Interviewer: The target is a bacterial cupin domain-containing protein.

Target sequence: MVKAVDIQAALATRPVLRGRGPDTPEGEVAEAFATLAAFREGGVFAGGFAGDTAWERHSKGDELVQVLSGETTLTILTDEGPQVLEMKAGMLAVVPRGCWHRFQAPDGVTLLTATPQPTDHSTAQDPRLEE

Starting minibinder: NKGEVLKEFEVEVLGEKFTAKIRKNSISFESKDGLASAEAFIDPDNVKIVVRYKKRGRSQSYYLSALSDEEAVKLMKEALRDFLEVMRAKE

Here is the predicted structure of the unmutated complex.
């Protein structure tokens, strides 16, 4: 039996992660993000933060990213070069499989994502140079 | 902030020994030199597993449905093995 998920209720018990940086402990990130549902070989997640992420990549498929509130810059490293997207509430983007990407949200963002697993993370300035 | 260690034991991954610690809401593996590690963060409806290799600034994470401690330890060993094989193959 399928169920509807109340996103706001799921987030109400979780902290908004402030001061996020590439080195933020993963336990703090895990506390901020809710797992809402299984989806294909990954899941649907939501979480709120202010600050910057490390580089991330999903080798198993595309990621849907939707901004629920706030705003963020999303940088995606594609074969055609970096794509820099300014996103605010009501917008979505699809991150292509295998593309390194990162978020910068100095004033905070709440994201909803459909994300394939696993996620690769890198703290390198250019993560492609370590491939 | 990590909380009380409820169990401590040793696990072996790729012939390397890791100190394993189980806490109420987490499990950690740490190598002797501190360069390789794994963590599981447990909440009522899921587990996040993270494996790390500090020498390259790389990690990999998974969100999975809720698991017993024993199941989580098994998956942490498998994920860490697979990840370190890839990370160290370029050395």
């Amino acid at each position: 039996m399928v169920k509807a998920v109340d996103i706001q209720a799921a987030l109400a018990t979780r902290p908004v992660l402030r001061g996020r940086g590439p080195d933020t402990p993963e336990g703090e990130v895990a506390e901020a993000f809710a797992t809402l549902a299984a989806f294909r070989e990954g899941g649907v997640f939501a979480g709120g933060f202010a600050g910057d992420t490390a580089w991330e990549r999903h080798s198993k498929g595309d990621e849907l990213v939707q901004v629920l509130s706030g705003e963020t810059t999303l940088t995606i490293l594609t074969d055609e070069g970096p794509q820099v997207l300014e996103m605010k509430a009501g917008m979505l983007a699809v991150v292509p499989r295998g593309c390194w990407h990162r978020f910068q949200a100095p004033d905070g963002v709440t994201l909803l994502t459909a994300t394939p697993q696993p996620t690769d993370h890198s703290t390198a300035q250019d993560p492609r140079l370590e491939e | 902030n990590k909380g009380e260690v409820l169990k401590e034991f040793e696990v072996e991954v790729l012939g390397e020994k890791f100190t394993a610690k189980i806490r109420k809401n987490s499990i950690s593996f740490e190598s002797k030199d501190g360069l390789a590690s794994a963590e599981a963060f447990i909440d009522p409806d899921n587990v996040k597993i993270v494996v790390r290799y500090k020498k390259r600034g790389r990690s990999q994470s998974y969100y999975l449905s809720a698991l017993s401690d024993e199941e989580a330890v098994k998956l942490m060993k498998e994920a860490l093995r697979d990840f370190l094989e890839v990370m160290r193959a370029k050395e």

Designer: The structures and binding effects described here, however plausible, are predictions and not measurements.

Interviewer: What happens with F41->H + K90->R in the binder?

Designer: The modelled interaction stays about the same, so the starting design remains the current lead. Binder F41 lies against the target's helix at E26, G27 and A30, and the smaller histidine keeps all but A30. At position 90, either basic residue only grazes target E130 and E131.

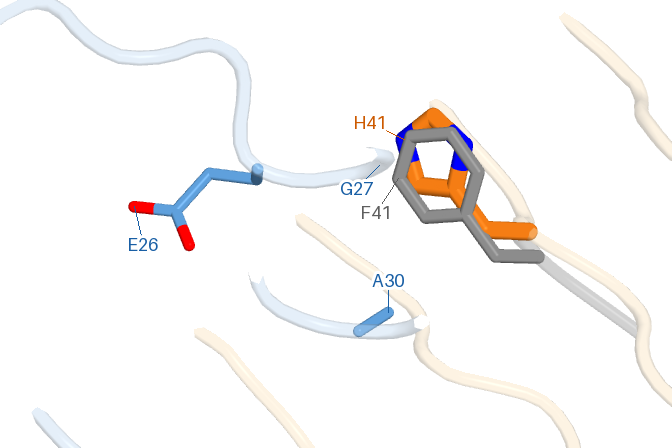
F41->H, with the old side chain gray, the new one orange and target E26, G27 and A30 blue. Only one of the repeated predictions is pictured each time, with dashes for its possible hydrogen bonds; a bond that most other predictions lack is treated as absent in the text.

Interviewer: And G57->A + Y63->F?

Designer: The modelled interaction gets stronger, and both swaps are kept. The binder shifts: its backbone at 57 now hydrogen-bonds with target H121, while binder K55 takes over the pairing with target T123. Lacking the hydroxyl, ring 63 leaves target F45 and Q117 for T35, A37, A38 and G43. The new strand pairing may fit better, but neither swap is tested alone.

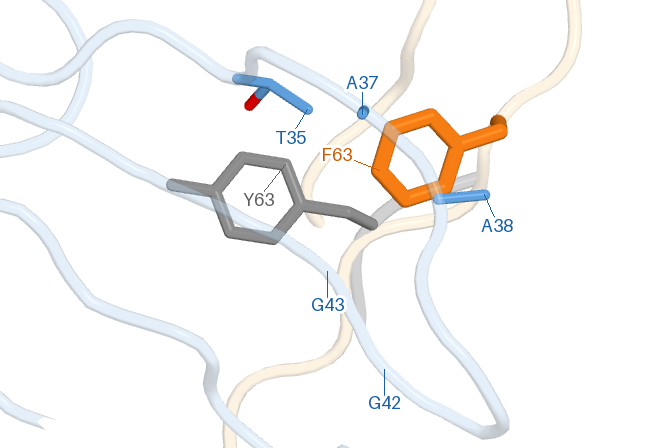
Y63->F near target T35, A37, A38 and G43, with the old binder laid onto the new pose.

Interviewer: What about F41->Y + R56->Y?

Designer: This pair weakens the modelled interaction and is dropped. The tyrosines hydrogen-bond to the target's backbone at G27 and E130 respectively, but position 56 loses target W100. Arginine often lies well against tryptophan, and the new bonds may not repay that loss.

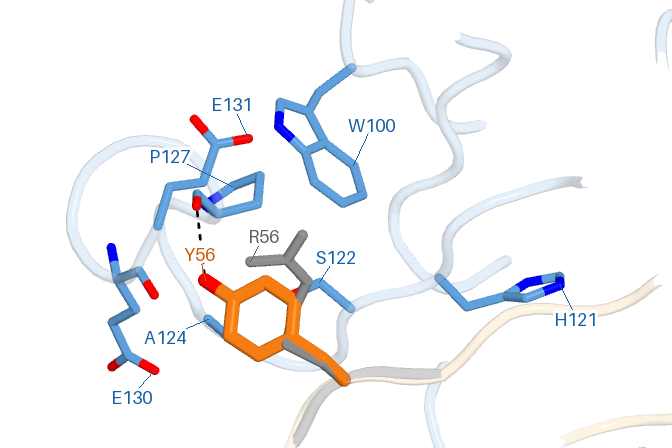
R56->Y among target W100, S122 and E130.

Interviewer: How does D43->E + N46->H + V50->Y fare?

Designer: The modelled interaction strengthens, making this the current lead. The partners are unchanged: binder 43 forms a salt bridge with target R14, 46 hydrogen-bonds to target T35, and 50 rests against target E26. The larger side chains may reach them more comfortably, though the contacts single out no cause.

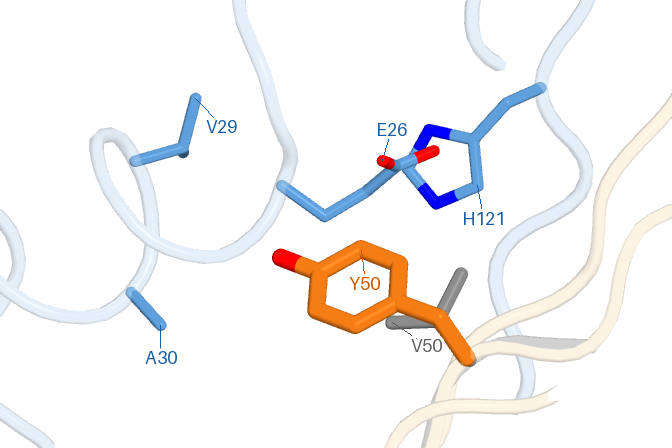
V50->Y near target E26, A30 and H121.

Interviewer: What comes of Y53->D + A57->G?

Designer: A weaker modelled interaction, so neither stays. The binder shifts, its G57 pairs with target T123 again, and its K55 loses target T123 and A124. Flexible glycine may hold the strand less firmly. Position 53 has no lasting target contact either way, but aspartate could unsettle its own strand.

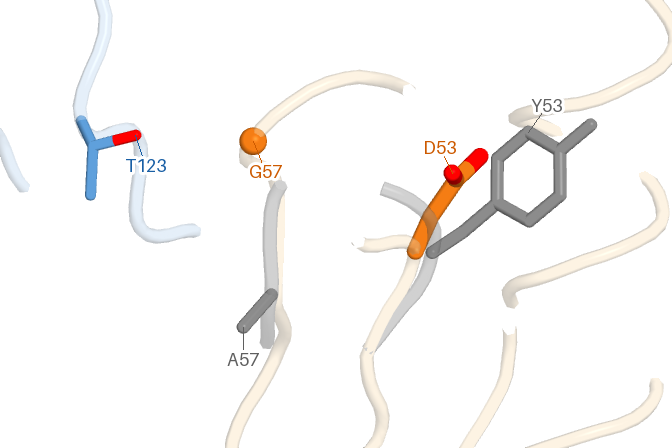
A57->G + Y53->D with target T123, the old binder laid onto the new pose.

Interviewer: And F41->W + F63->R?

Designer: The modelled interaction hardly changes, and the current lead stands. Binder W41 keeps target G27 and A30 but loses E26, while binder R63 retains only target A38. The contacts don't explain why those losses cost so little.

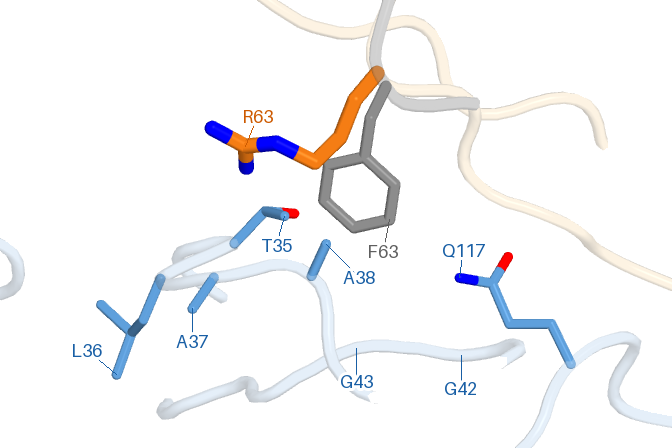
F63->R near target T35, A37 and A38.

Interviewer: What does F41->Q + E43->Y + R58->Y do?

Designer: It makes the modelled interaction much weaker and is discarded. Binder Q41 only brushes the target helix that phenylalanine covered. The tyrosines at 43 and 58 give up salt bridges to target R14 and D120 respectively. Losing a ring contact and both charge pairs together probably explains the drop.

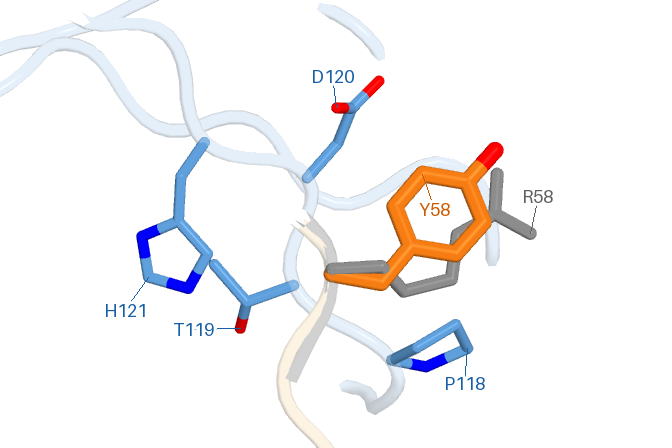
R58->Y beside target P118 and D120.

Interviewer: How about Y50->L + F63->L?

Designer: The modelled interaction gets far weaker, so the rings stay. Binder L50 still meets target E26, and L63 keeps target T35 and A37 but loses A38. Elsewhere, binder K55 loses target A124, and the bridge to target R14 passes from binder E43 to D45. Leucines may seat the binder differently, but these changes hardly explain so large a loss.

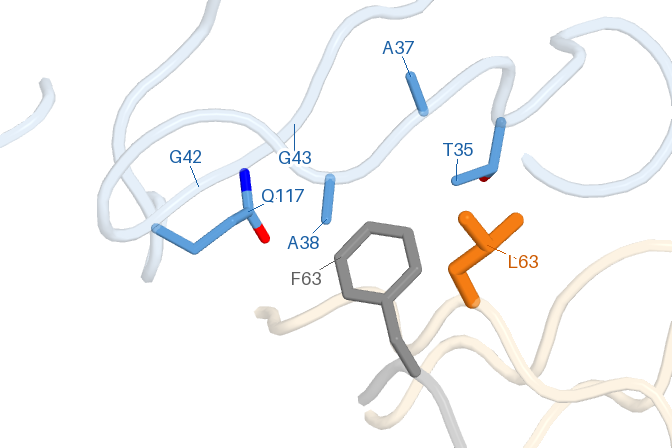
F63->L near target T35, A37 and A38.

Interviewer: And Y50->V + F63->Y, at the same positions?

Designer: This variant leaves the modelled interaction about level and isn't adopted. Binder V50 still touches target E26, which gains a salt bridge from binder R52. Binder Y63 loses target A37, but its hydroxyl bonds to the backbone of target G42. A ring at 50 seems dispensable in this combination.

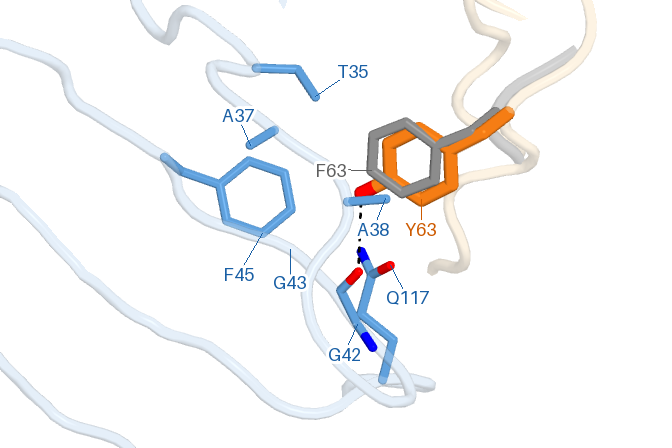
F63->Y near target T35, A38 and G42.

Interviewer: What follows from E39->Q + E43->N + V86->I?

Designer: Little change in the modelled interaction, and none to the current lead. Binder Q39 removes a negative charge near target E26, while N43 loses the bridge to target R14, so relief and loss may cancel. Position 86 makes no regular contact with the target.

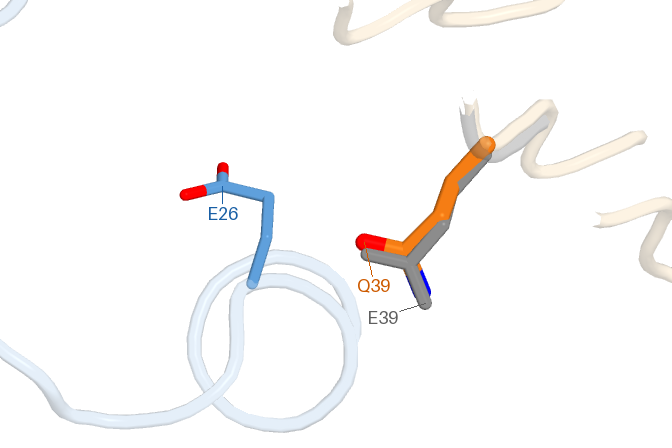
E39->Q beside target E26.

Interviewer: What about R56->L + A57->T?

Designer: The modelled interaction weakens, and both swaps are left behind. Binder L56 keeps target W100 but loses S122 and a salt bridge to E131. Binder T57 still pairs with target H121, yet nearby K55 lets go of target T123 and A124. That end of the strand pairing appears to fray.

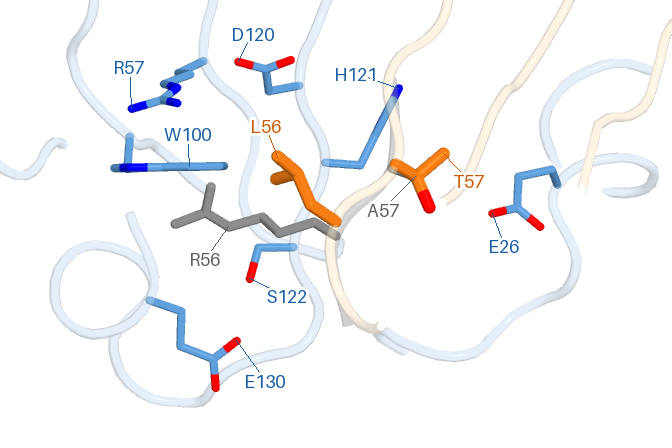
R56->L + A57->T among target W100, H121 and S122.

Interviewer: And F18->Y + I49->L + Q60->E?

Designer: The modelled interaction is essentially unchanged, so the current lead holds. Binder 18 and 49 have no persistent target partners. Glutamate at 60 resembles glutamine in shape and lies against the same target residues, Q117 and P118.

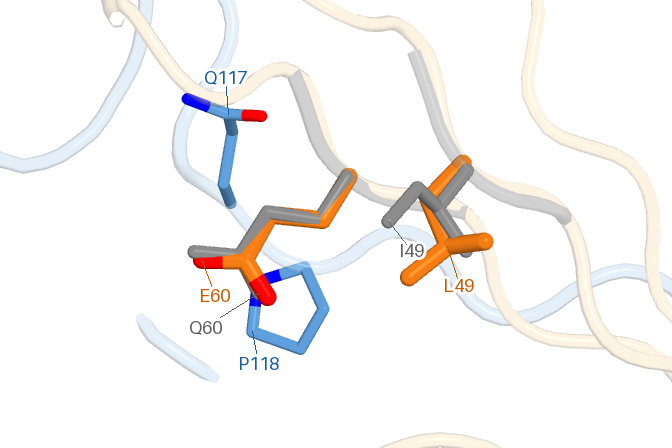
Q60->E + I49->L with target Q117 and P118.

Interviewer: How does R56->K + R58->Y turn out?

Designer: About even for the modelled interaction, so it isn't carried forward. Binder K56 gives up target W100, S122 and E131, but bridges to E130 and escapes the like charge of target R57. Binder Y58 keeps target P118 without the D120 bridge, suggesting that this bridge isn't essential.

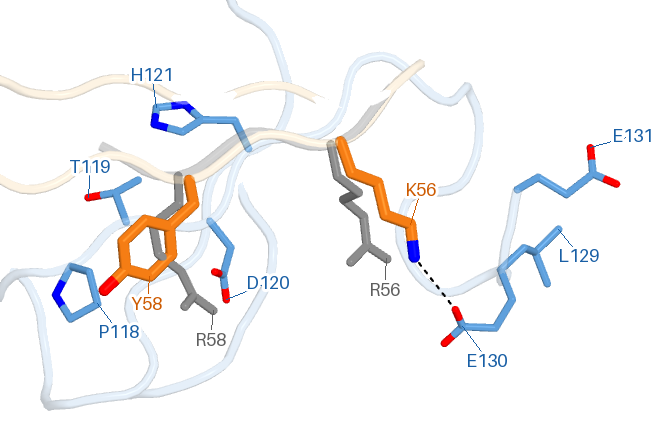
R56->K + R58->Y among target P118, D120, E130 and E131.

Interviewer: What happens with K55->L + R56->Q + Q60->L?

Designer: The modelled interaction comes out weaker, and the variant is set aside. Binder L55 keeps its backbone bond to target T123 but loses A124. Binder Q56 loses target W100, S122 and the E131 bridge, and L60 loses target Q117. Removing positive charges near the target's acidic tail may contribute.

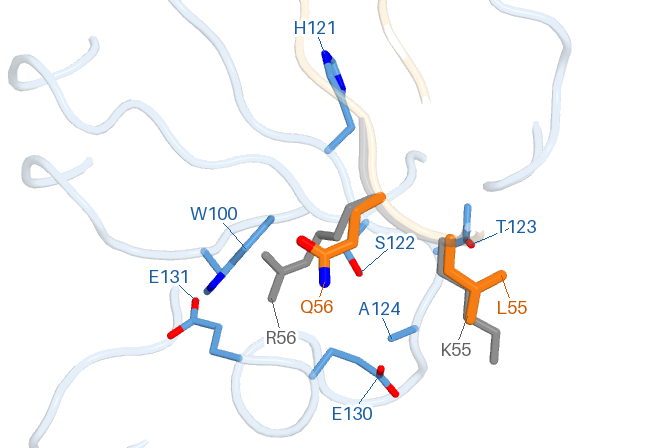
R56->Q + K55->L among target W100, T123, A124 and E131.

Interviewer: And Y50->V + A57->G + F63->Q?

Designer: The modelled interaction holds roughly steady, leaving the current lead in place. Binder V50 still meets target E26, and Q63 uses its amide to bond to the backbone of target A37 and A38. This time binder G57 stays paired with target H121, so glycine doesn't necessarily shift the strand.

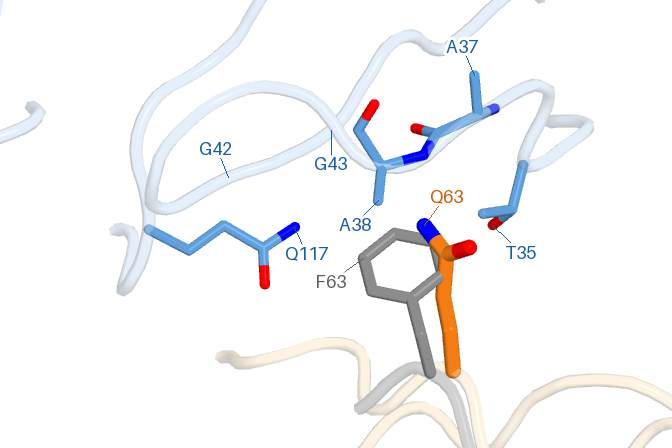
F63->Q near target T35, A37 and A38.

Interviewer: What about K48->Y + F63->Y?

Designer: The modelled interaction gets stronger, and both swaps join the current lead. Binder K48 had no stable partner, whereas Y48 lies against target E26 and A30 and hydrogen-bonds to E26. Binder Y63 trades target A37 for a bond to the G42 backbone. Binder S61 also gains a hydrogen bond to target Q117, and K90 a bridge to target E130. Since F63->Y was neutral alongside Y50->V, Y48 may matter more, but no variant isolates it.

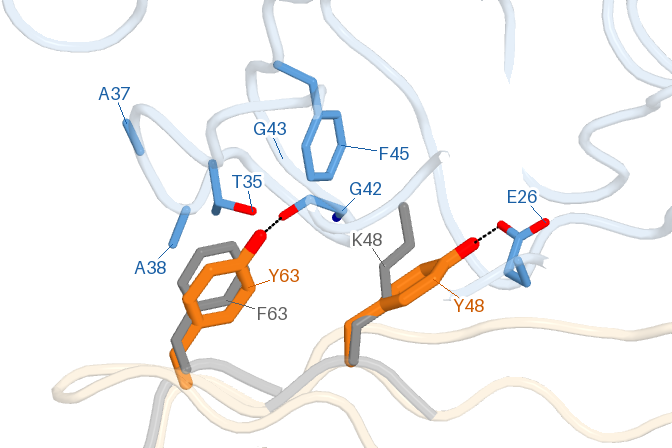
F63->Y + K48->Y with target E26, T35, A38 and G42.

Interviewer: Which design is best overall?

Designer: That one, with a modelled interaction far stronger than the starting design's. It carries D43->E + N46->H + K48->Y + V50->Y + G57->A, and position 63 is back to tyrosine.

Final sequence: NKGEVLKEFEVEVLGEKFTAKIRKNSISFESKDGLASAEAFIEPDHVYIYVRYKKRARSQSYYLSALSDEEAVKLMKEALRDFLEVMRAKE

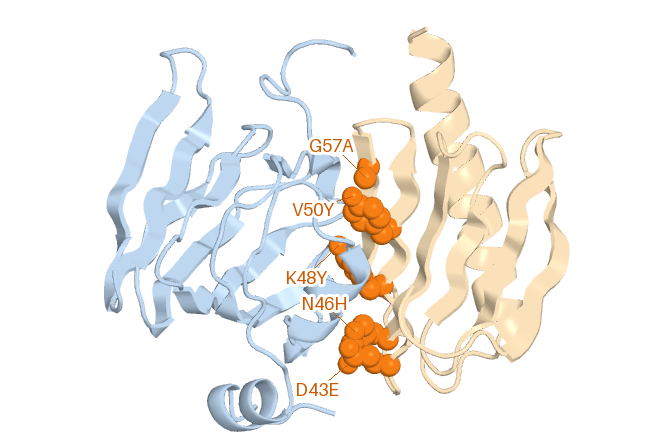
The final complex, with the target pale blue, the binder pale orange and side chains that differ from the start as orange spheres.

Interviewer: So what does this target want from a binder?

Designer: The predictions favor backbone pairing of binder 55, 57 and 59 with target T123, H121 and T119, with a small residue such as alanine at 57. They favor aromatic rings at binder 41, 48 and 50 against the target helix spanning E26 to A30. Polar partners complete the site: an acid at 43 for target R14, a hydrogen-bonding side chain at 46 for target T35, and arginine at 58 for target D120, though either salt bridge can be spared in some combinations. Position 56 appears to prefer a positive charge, and 63 a side chain that reaches target A38, whether aromatic or long and polar.

The warnings all come from combined swaps. The predictions disfavor uncharged residues at 56, leucines at both 50 and 63, and removing the ring at 41 together with the salt bridges at 43 and 58. They also favor keeping binder 55 against target A124, since every variant that loses that contact has a weaker modelled interaction.